The target is (3R)-3-hydroxyacyl-CoA dehydrogenase from hard ticks (Ixodidae).

Target sequence: MSLSGRLAVVTGGASGIGKAVCHALAALGAQVVVADINLDGATEVARSLPGSSSHTSVFLDVGYTESVEQLFAKIKESESVPVSIVVNCAGVPSLTPIVDTTDEEFDKVIQINLKGTFLVTRAAARAMMESAVADAVIVNIASILGKSGLINCSAYSASKGAVIALTKSVAQELAPHGIRCNAVLPGLTQTPMVSALSEEEEQMFVARTPLGRVGQPEEIAQAIAFLCCPSSSYVTGAALEVTGGYCM

Starting nanobody, numbered sequentially along the chain: QVQLQESGGGLVQPGGSLRLSCAASGFSIFLSQESWVRQAPGEGREWVSSISVWIGITYYDDSVKGRFTIARDNVKNTLYLLMDSLKSDDTAVYYCTTIRFYFGFLDPIEVWGQGTQVTVSS

Predicted complex (target, then binder):
């Protein structure tokens, strides 16, 4: 699989799954724009990426239209290669009983997970159509909880369920323009935040996972990299579960 | 077992400032919300402020909004309450508390500190 000559934008690229995606795409030869609200972290990731391409970092708050527009304007101004890969990894968790979830918490989760994905997808589609790129790809990170729900995860689950629906609508609309759009639905994935779990907590989760372990960010990133490559040319509108069998 | 230890209380004049700390020790836990609660002499417990750990959203009772600031240092696993423009009505024992929710079906754990005294006197 090769992505040589491709320009990719990865949101949430400073940490977790997004960082692993940056590495996987760069290892395949893509030039990566690491976009994150944590610009220092994004810069560190960009410098760590393999290959001879000049990887960059850009500040991005996906919840705000102006920030998203500034990202794509900066790329158009500074890069001769048009964007042909966009991966939406930015998101926030929420773990609060429904009766205790405030309007503010709900609104923030929707603003980042759903509106943020929509804003970046819209800007990506506009840029890809304007430049008429071949084999353009958008990948959105949802969650298995968007299909199954989970106790104390109502705002988060709703936001991720909406990302799945958004992906399917966009996939249909953009197919005539040679743009594929897919969602990846991770299960519980080993991130710095999850490393705070006790062994007992981790084991209770893995008991519901047929592969018997928490997934690694790199394992999610490999599924995303496949969806970015020509080898997946017939895949669009998919909701691909990468869960170790959780909630199958 | 998670334990919470408050510190930073004391005697202060009206208009003064204090910073309360709440150090968590014991097992590492996921915290969805951490709170400060106070109890004045002869009164019930009154919620003061909360922070949603994962999102960083802060919440304040109207009586303290604009005067108190809740913050968390995730590296030190420490919750803070920065109290400015203190009034005699702020005199109370201040408790930190947390409810730890889990992914899935585990019952939450509710933990309270022993409290720290704040006295605002003129």

All structures, and all verdicts on whether a change strengthens, weakens or maintains binding, come from computation rather than measurement.

## Candidate 1

What follows from changing the nanobody's serine 28 to glycine and glycine 104 to arginine? The pair is predicted to be harmful. Ser28 in CDR1 had grazed target Ala196, and Gly104 in CDR3 had grazed target Leu150 and Ile151. The candidate cannot be placed reliably on the target. A bulky, charged arginine may fit poorly beside those hydrophobic residues, but either replacement could be responsible.

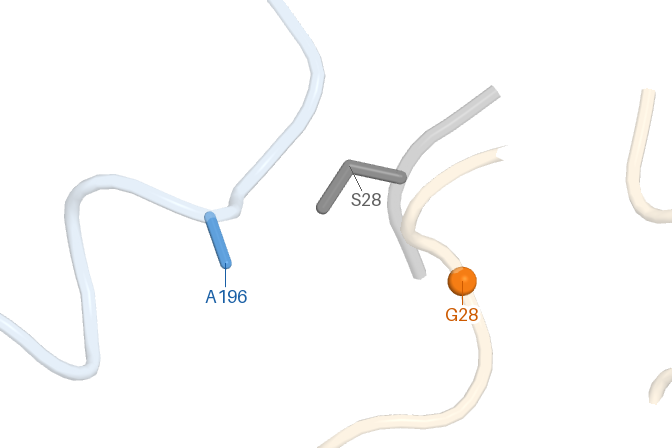
Serine 28 to glycine is laid onto the earlier pose near target Ala196, with the old residue gray, the new orange and the target blue. Each close-up shows one of several predicted models, with close polar atoms joined by dashes; the discussion ignores those that don't recur across predictions.

## Candidate 2

How does serine 32 to aspartate fare in CDR1? Predicted binding is reduced. Ser32 had no stable target contact, and the candidate has no dependable pose, so contacts do not explain the result. The added negative charge may be unwelcome.

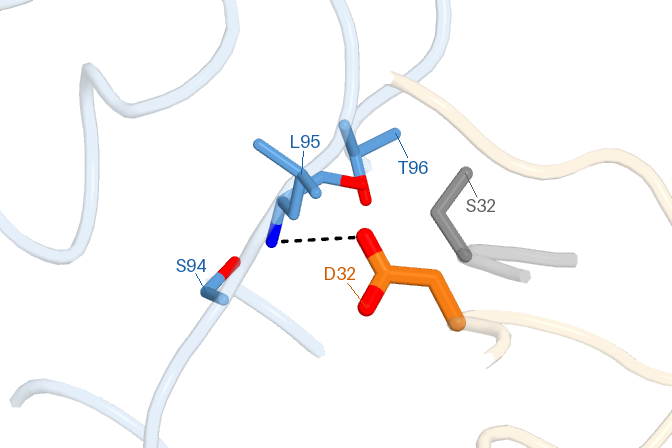
Serine 32 to aspartate is shown with target Ser94, Leu95 and Thr96.

## Candidate 3

What about serine 32 to glycine? This is predicted to be harmless, leaving the start as the best design so far. Neither residue holds a target contact, although nanobody Phe105 gains a backbone hydrogen bond to target Asn152, and nanobody Leu106 settles against target Ile151. Since the serine side chain seems dispensable, aspartate probably suffered for its charge or size.

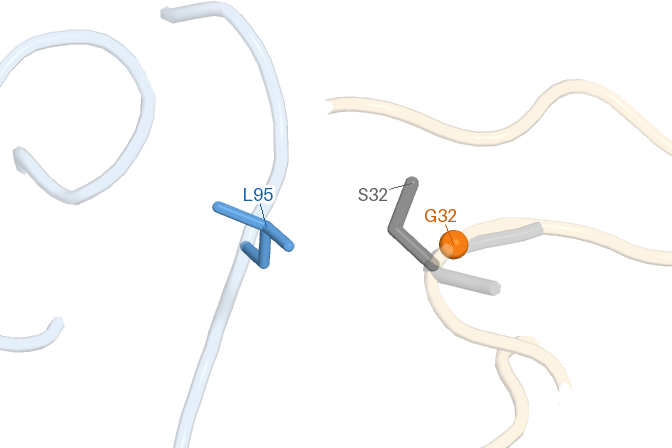
Serine 32 to glycine appears beside target Leu95.

## Candidate 4

What happens with tyrosine 59 to phenylalanine in CDR2 and phenylalanine 103 to glycine in CDR3? The calculation strongly disfavors them. Tyr59 had packed against and hydrogen-bonded to target Thr102, while Phe103 rested on target Leu150. No trustworthy pose emerges for the candidate. Losing the hydroxyl, the hydrophobic ring or both could account for this.

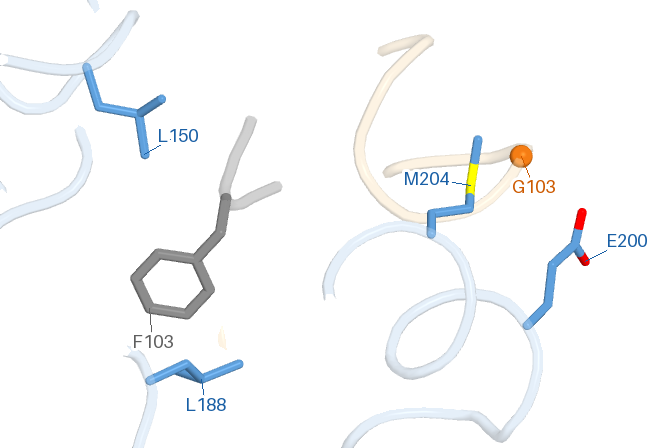
Phenylalanine 103 to glycine is overlaid on the earlier pose, with target Leu150, Leu188, Glu200 and Met204.

## Candidate 5

How does CDR3 respond to phenylalanine 103 to leucine and phenylalanine 105 to leucine? Predicted binding is essentially unchanged, and neither replacement is kept. Leu103 retains target Leu150, adds target Leu197 and Phe205, and hydrogen-bonds through its backbone to target Glu201. Position 105 trades packing on target Arg208 for Met204 and gains a backbone hydrogen bond to target Asn152. Hydrophobic side chains apparently suffice here without being aromatic.

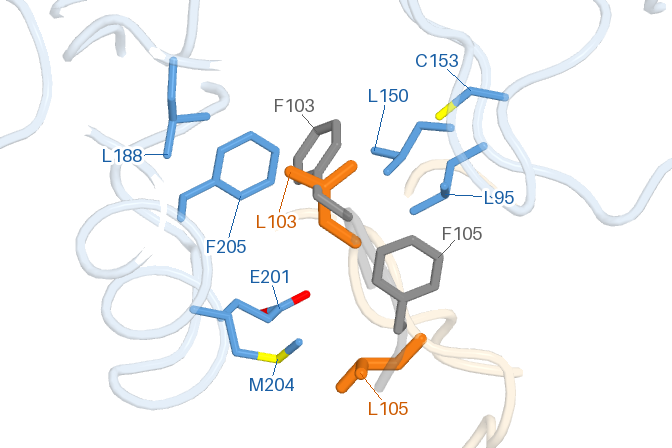
Phenylalanines 103 and 105 become leucines among target residues including Leu150, Glu201, Met204 and Phe205.

## Candidate 6

What does tyrosine 102 to methionine do in CDR3? It is expected to enhance affinity and gives the best design so far. Tyr102 had packed against target Glu201. Met102 keeps that contact, adds target Glu200 and makes a backbone hydrogen bond to target Asn152.

The backbones of nanobody Gly104 and Phe105 also gain hydrogen bonds to target Ile151 and Asn152, respectively. Nanobody Phe101 reaches target Thr96, though nanobody Trp54 leaves target Met193. The benefit may lie in how the whole loop settles, more than in methionine's own contacts.

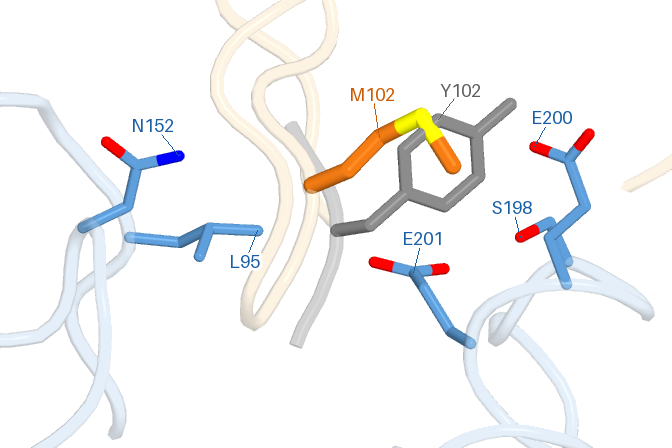
Tyrosine 102 to methionine is drawn with target Asn152, Ser198, Glu200 and Glu201.

## Candidate 7

What is the effect of phenylalanine 30 to aspartate in CDR1 with phenylalanine 103 to glutamate in CDR3? Predicted binding is sharply reduced. Phe30 had only brushed target Met193 and Ala196, whereas Phe103 lay among target Leu95, Leu150, Cys153, Met193, Leu197, Glu201 and Phe205. The candidate's placement is uncertain. Burying a carboxylate in this largely hydrophobic pocket, beside another glutamate, is a plausible cost, although Asp30 may contribute.

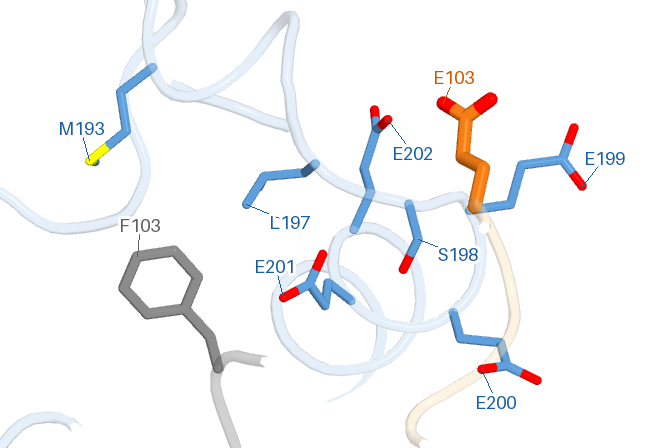
Phenylalanine 103 to glutamate is superimposed on the earlier pose near target Met193, Leu197, Glu200 and Glu201.

## Candidate 8

How do glutamine 33 to arginine in CDR1 and leucine 106 to proline in CDR3 fare? Together they are predicted to be helpful, and both are carried forward. Gln33 had no lasting contact, but Arg33 forms a salt bridge with target Glu105 and a hydrogen bond to the backbone of target Asp100. Nanobody Ser52 and Tyr59 also gain hydrogen bonds to that glutamate. Pro106, like the leucine, only skims target Ile151. The polar network is the likelier explanation, though proline could help by stiffening the loop.

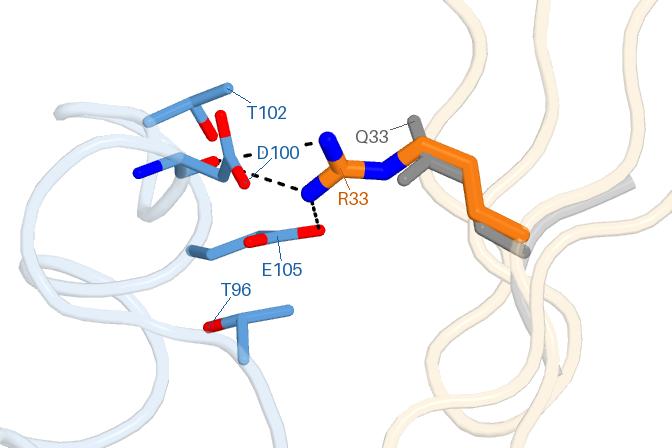
Glutamine 33 to arginine is shown with target Thr96, Asp100, Thr102 and Glu105.

## Candidate 9

What comes of leucine 31 to lysine in CDR1? It is expected to reduce affinity. Leu31 had packed against target Leu95, while Lys31 lies against target Ala196. Nanobody Trp54 picks up target Leu95 and Met193, but target Glu105 loses its salt bridge to nanobody Arg33 and its hydrogen bonds to nanobody Ser52 and Tyr59. Leucine's hydrophobic contact may help keep that network aligned.

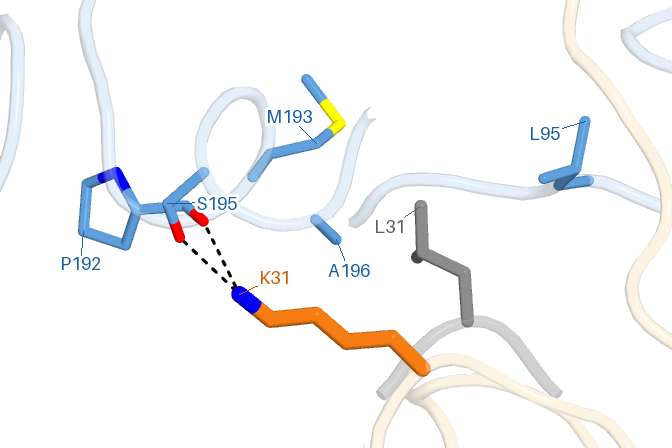
Leucine 31 to lysine appears with target Leu95, Met193 and Ala196.

## Candidate 10

What about tyrosine 59 to arginine with glycine 104 to valine? The combination is disfavored by the calculation. Arg59 still packs against target Thr102 and gains a salt bridge to target Glu104, but lacks tyrosine's hydrogen bonds to target Thr102 and Glu105. Val104 touches target Met204 in place of glycine's backbone bond with target Ile151, and nanobody Phe105 loses its bond to target Asn152. The lost hydrogen bonds seem to outweigh the gains, including extra CDR2 packing, though the two replacements cannot be judged separately.

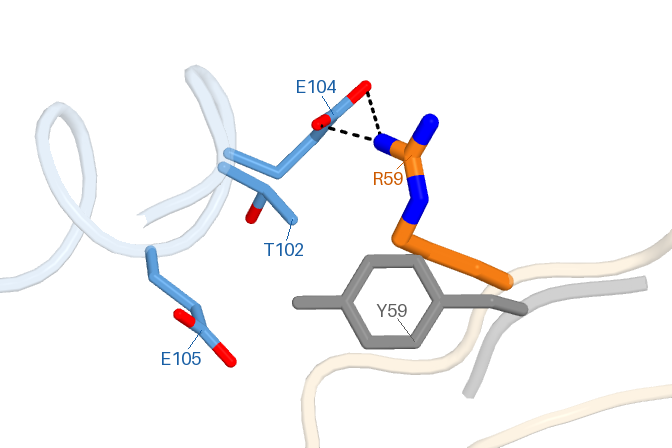
Tyrosine 59 to arginine is drawn beside target Thr102, Glu104 and Glu105.

## Candidate 11

What results from isoleucine 55 to leucine in CDR2 and phenylalanine 101 to tyrosine in CDR3? Predicted binding is improved, and both join the best design so far. Position 55 shifts from target Lys108 to target Val92 and Glu105. Tyr101 preserves the ring's packing on target Leu95, Thr96 and Pro97 while adding a hydrogen bond to target Asp100. Either leucine's different branching or tyrosine's hydroxyl could supply the gain.

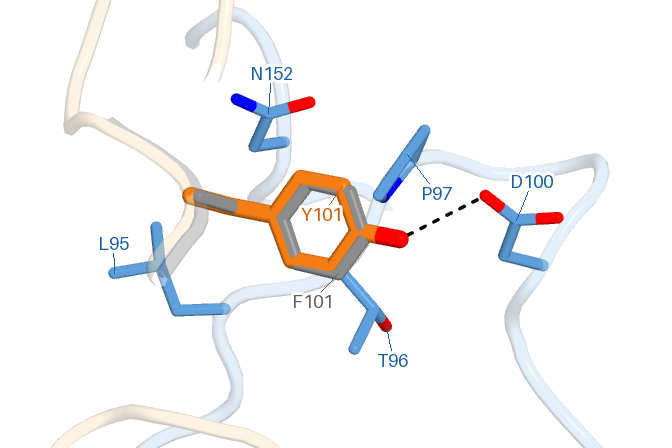
Phenylalanine 101 to tyrosine is shown with target Leu95, Thr96, Pro97 and Asp100.

## Candidate 12

How do phenylalanine 27 to serine in CDR1 and serine 52 to proline in CDR2 affect the design? They are predicted to be harmless, but are not retained. Position 27 has no persistent contact either way. Pro52 gives up serine's hydrogen bond and packing with target Glu105, and nanobody Arg33 loses its bond to target Asp100. New packing may compensate, as nanobody Ser28 and Leu31 meet target Ala196 and nanobody Phe30 meets target Pro93.

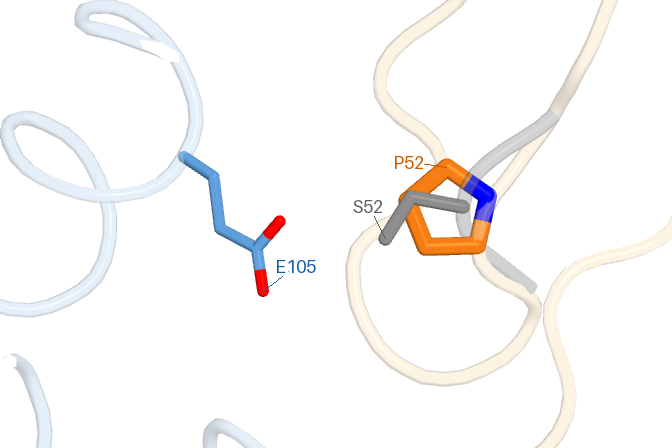
Serine 52 to proline appears beside target Glu105.

## Candidate 13

What follows from glutamate 34 to methionine in CDR1 and methionine 102 to tyrosine in CDR3? The calculation favors this candidate, making it the best design so far. Neither residue at position 34 steadily touches the target. Tyr102 keeps methionine's backbone bond to target Asn152 and packing on target Glu201, and adds target Ser198. Nanobody Ser28 gains target Ala196, and nanobody Trp54 gains target Ser94 and Glu105.

Methionine was preferred at 102 earlier, so the preference may depend on the surrounding sequence. Alternatively, removing a negative charge at 34 may help against this acidic site.

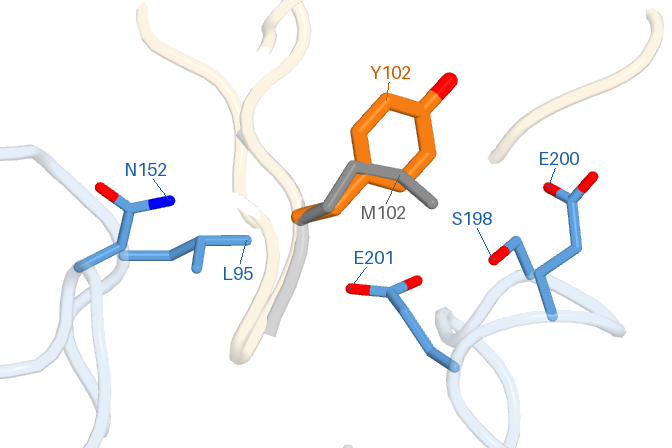
Methionine 102 to tyrosine is drawn with target Asn152, Ser198, Glu200 and Glu201.

## Candidate 14

What do serine 28 to phenylalanine and leucine 55 to threonine do? They are predicted to be harmful. Phe28 keeps target Ala196 and adds target Ser195. Leu55 had contacted target Val92, Glu105, Lys108 and Val109, of which Thr55 retains only Lys108. Nanobody Ile57 and Tyr59 lose packing on target Glu105 and Thr102, respectively. Threonine may be too short and polar for this patch, although Phe28 could share the blame.

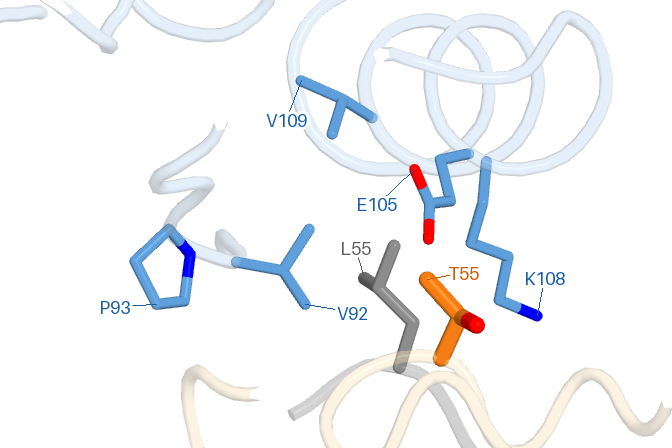
Leucine 55 to threonine is shown with target Val92, Glu105, Lys108 and Val109.

## What the predictions favor

Candidate 13 is the best overall, with predicted binding greatly improved over the start. It carries Arg33, Met34, Leu55, Tyr101 and Pro106, with position 102 back at tyrosine.

Final sequence: QVQLQESGGGLVQPGGSLRLSCAASGFSIFLSRMSWVRQAPGEGREWVSSISVWLGITYYDDSVKGRFTIARDNVKNTLYLLMDSLKSDDTAVYYCTTIRYYFGFPDPIEVWGQGTQVTVSS

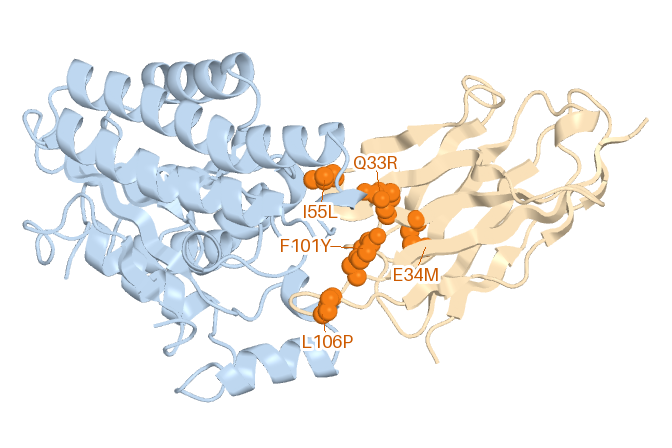
The final complex shows the target in pale blue and the nanobody in pale orange, with side chains that differ from the start as orange spheres.

In CDR3, the predictions favor a hydrophobic residue at 103 for the pocket around target Leu150, tyrosine at 101 reaching target Asp100, and Arg100 paired with target Glu201. The backbone at 102, 104 and 105 hydrogen-bonds to target Ile151 and Asn152, with tyrosine or methionine at 102, glycine at 104 and a hydrophobic residue at 105.

In CDR1 and CDR2, they favor Arg33 facing target Glu105, Tyr59 bonding to target Thr102, and nonpolar bulk at 31, 54, 55 and 57.

The clearest replacements to avoid are lysine at 31 and aspartate at 32, each disfavored alone. Evidence from paired replacements also argues against glycine or glutamate at 103, larger residues at 104, threonine at 55 and giving up tyrosine at 59.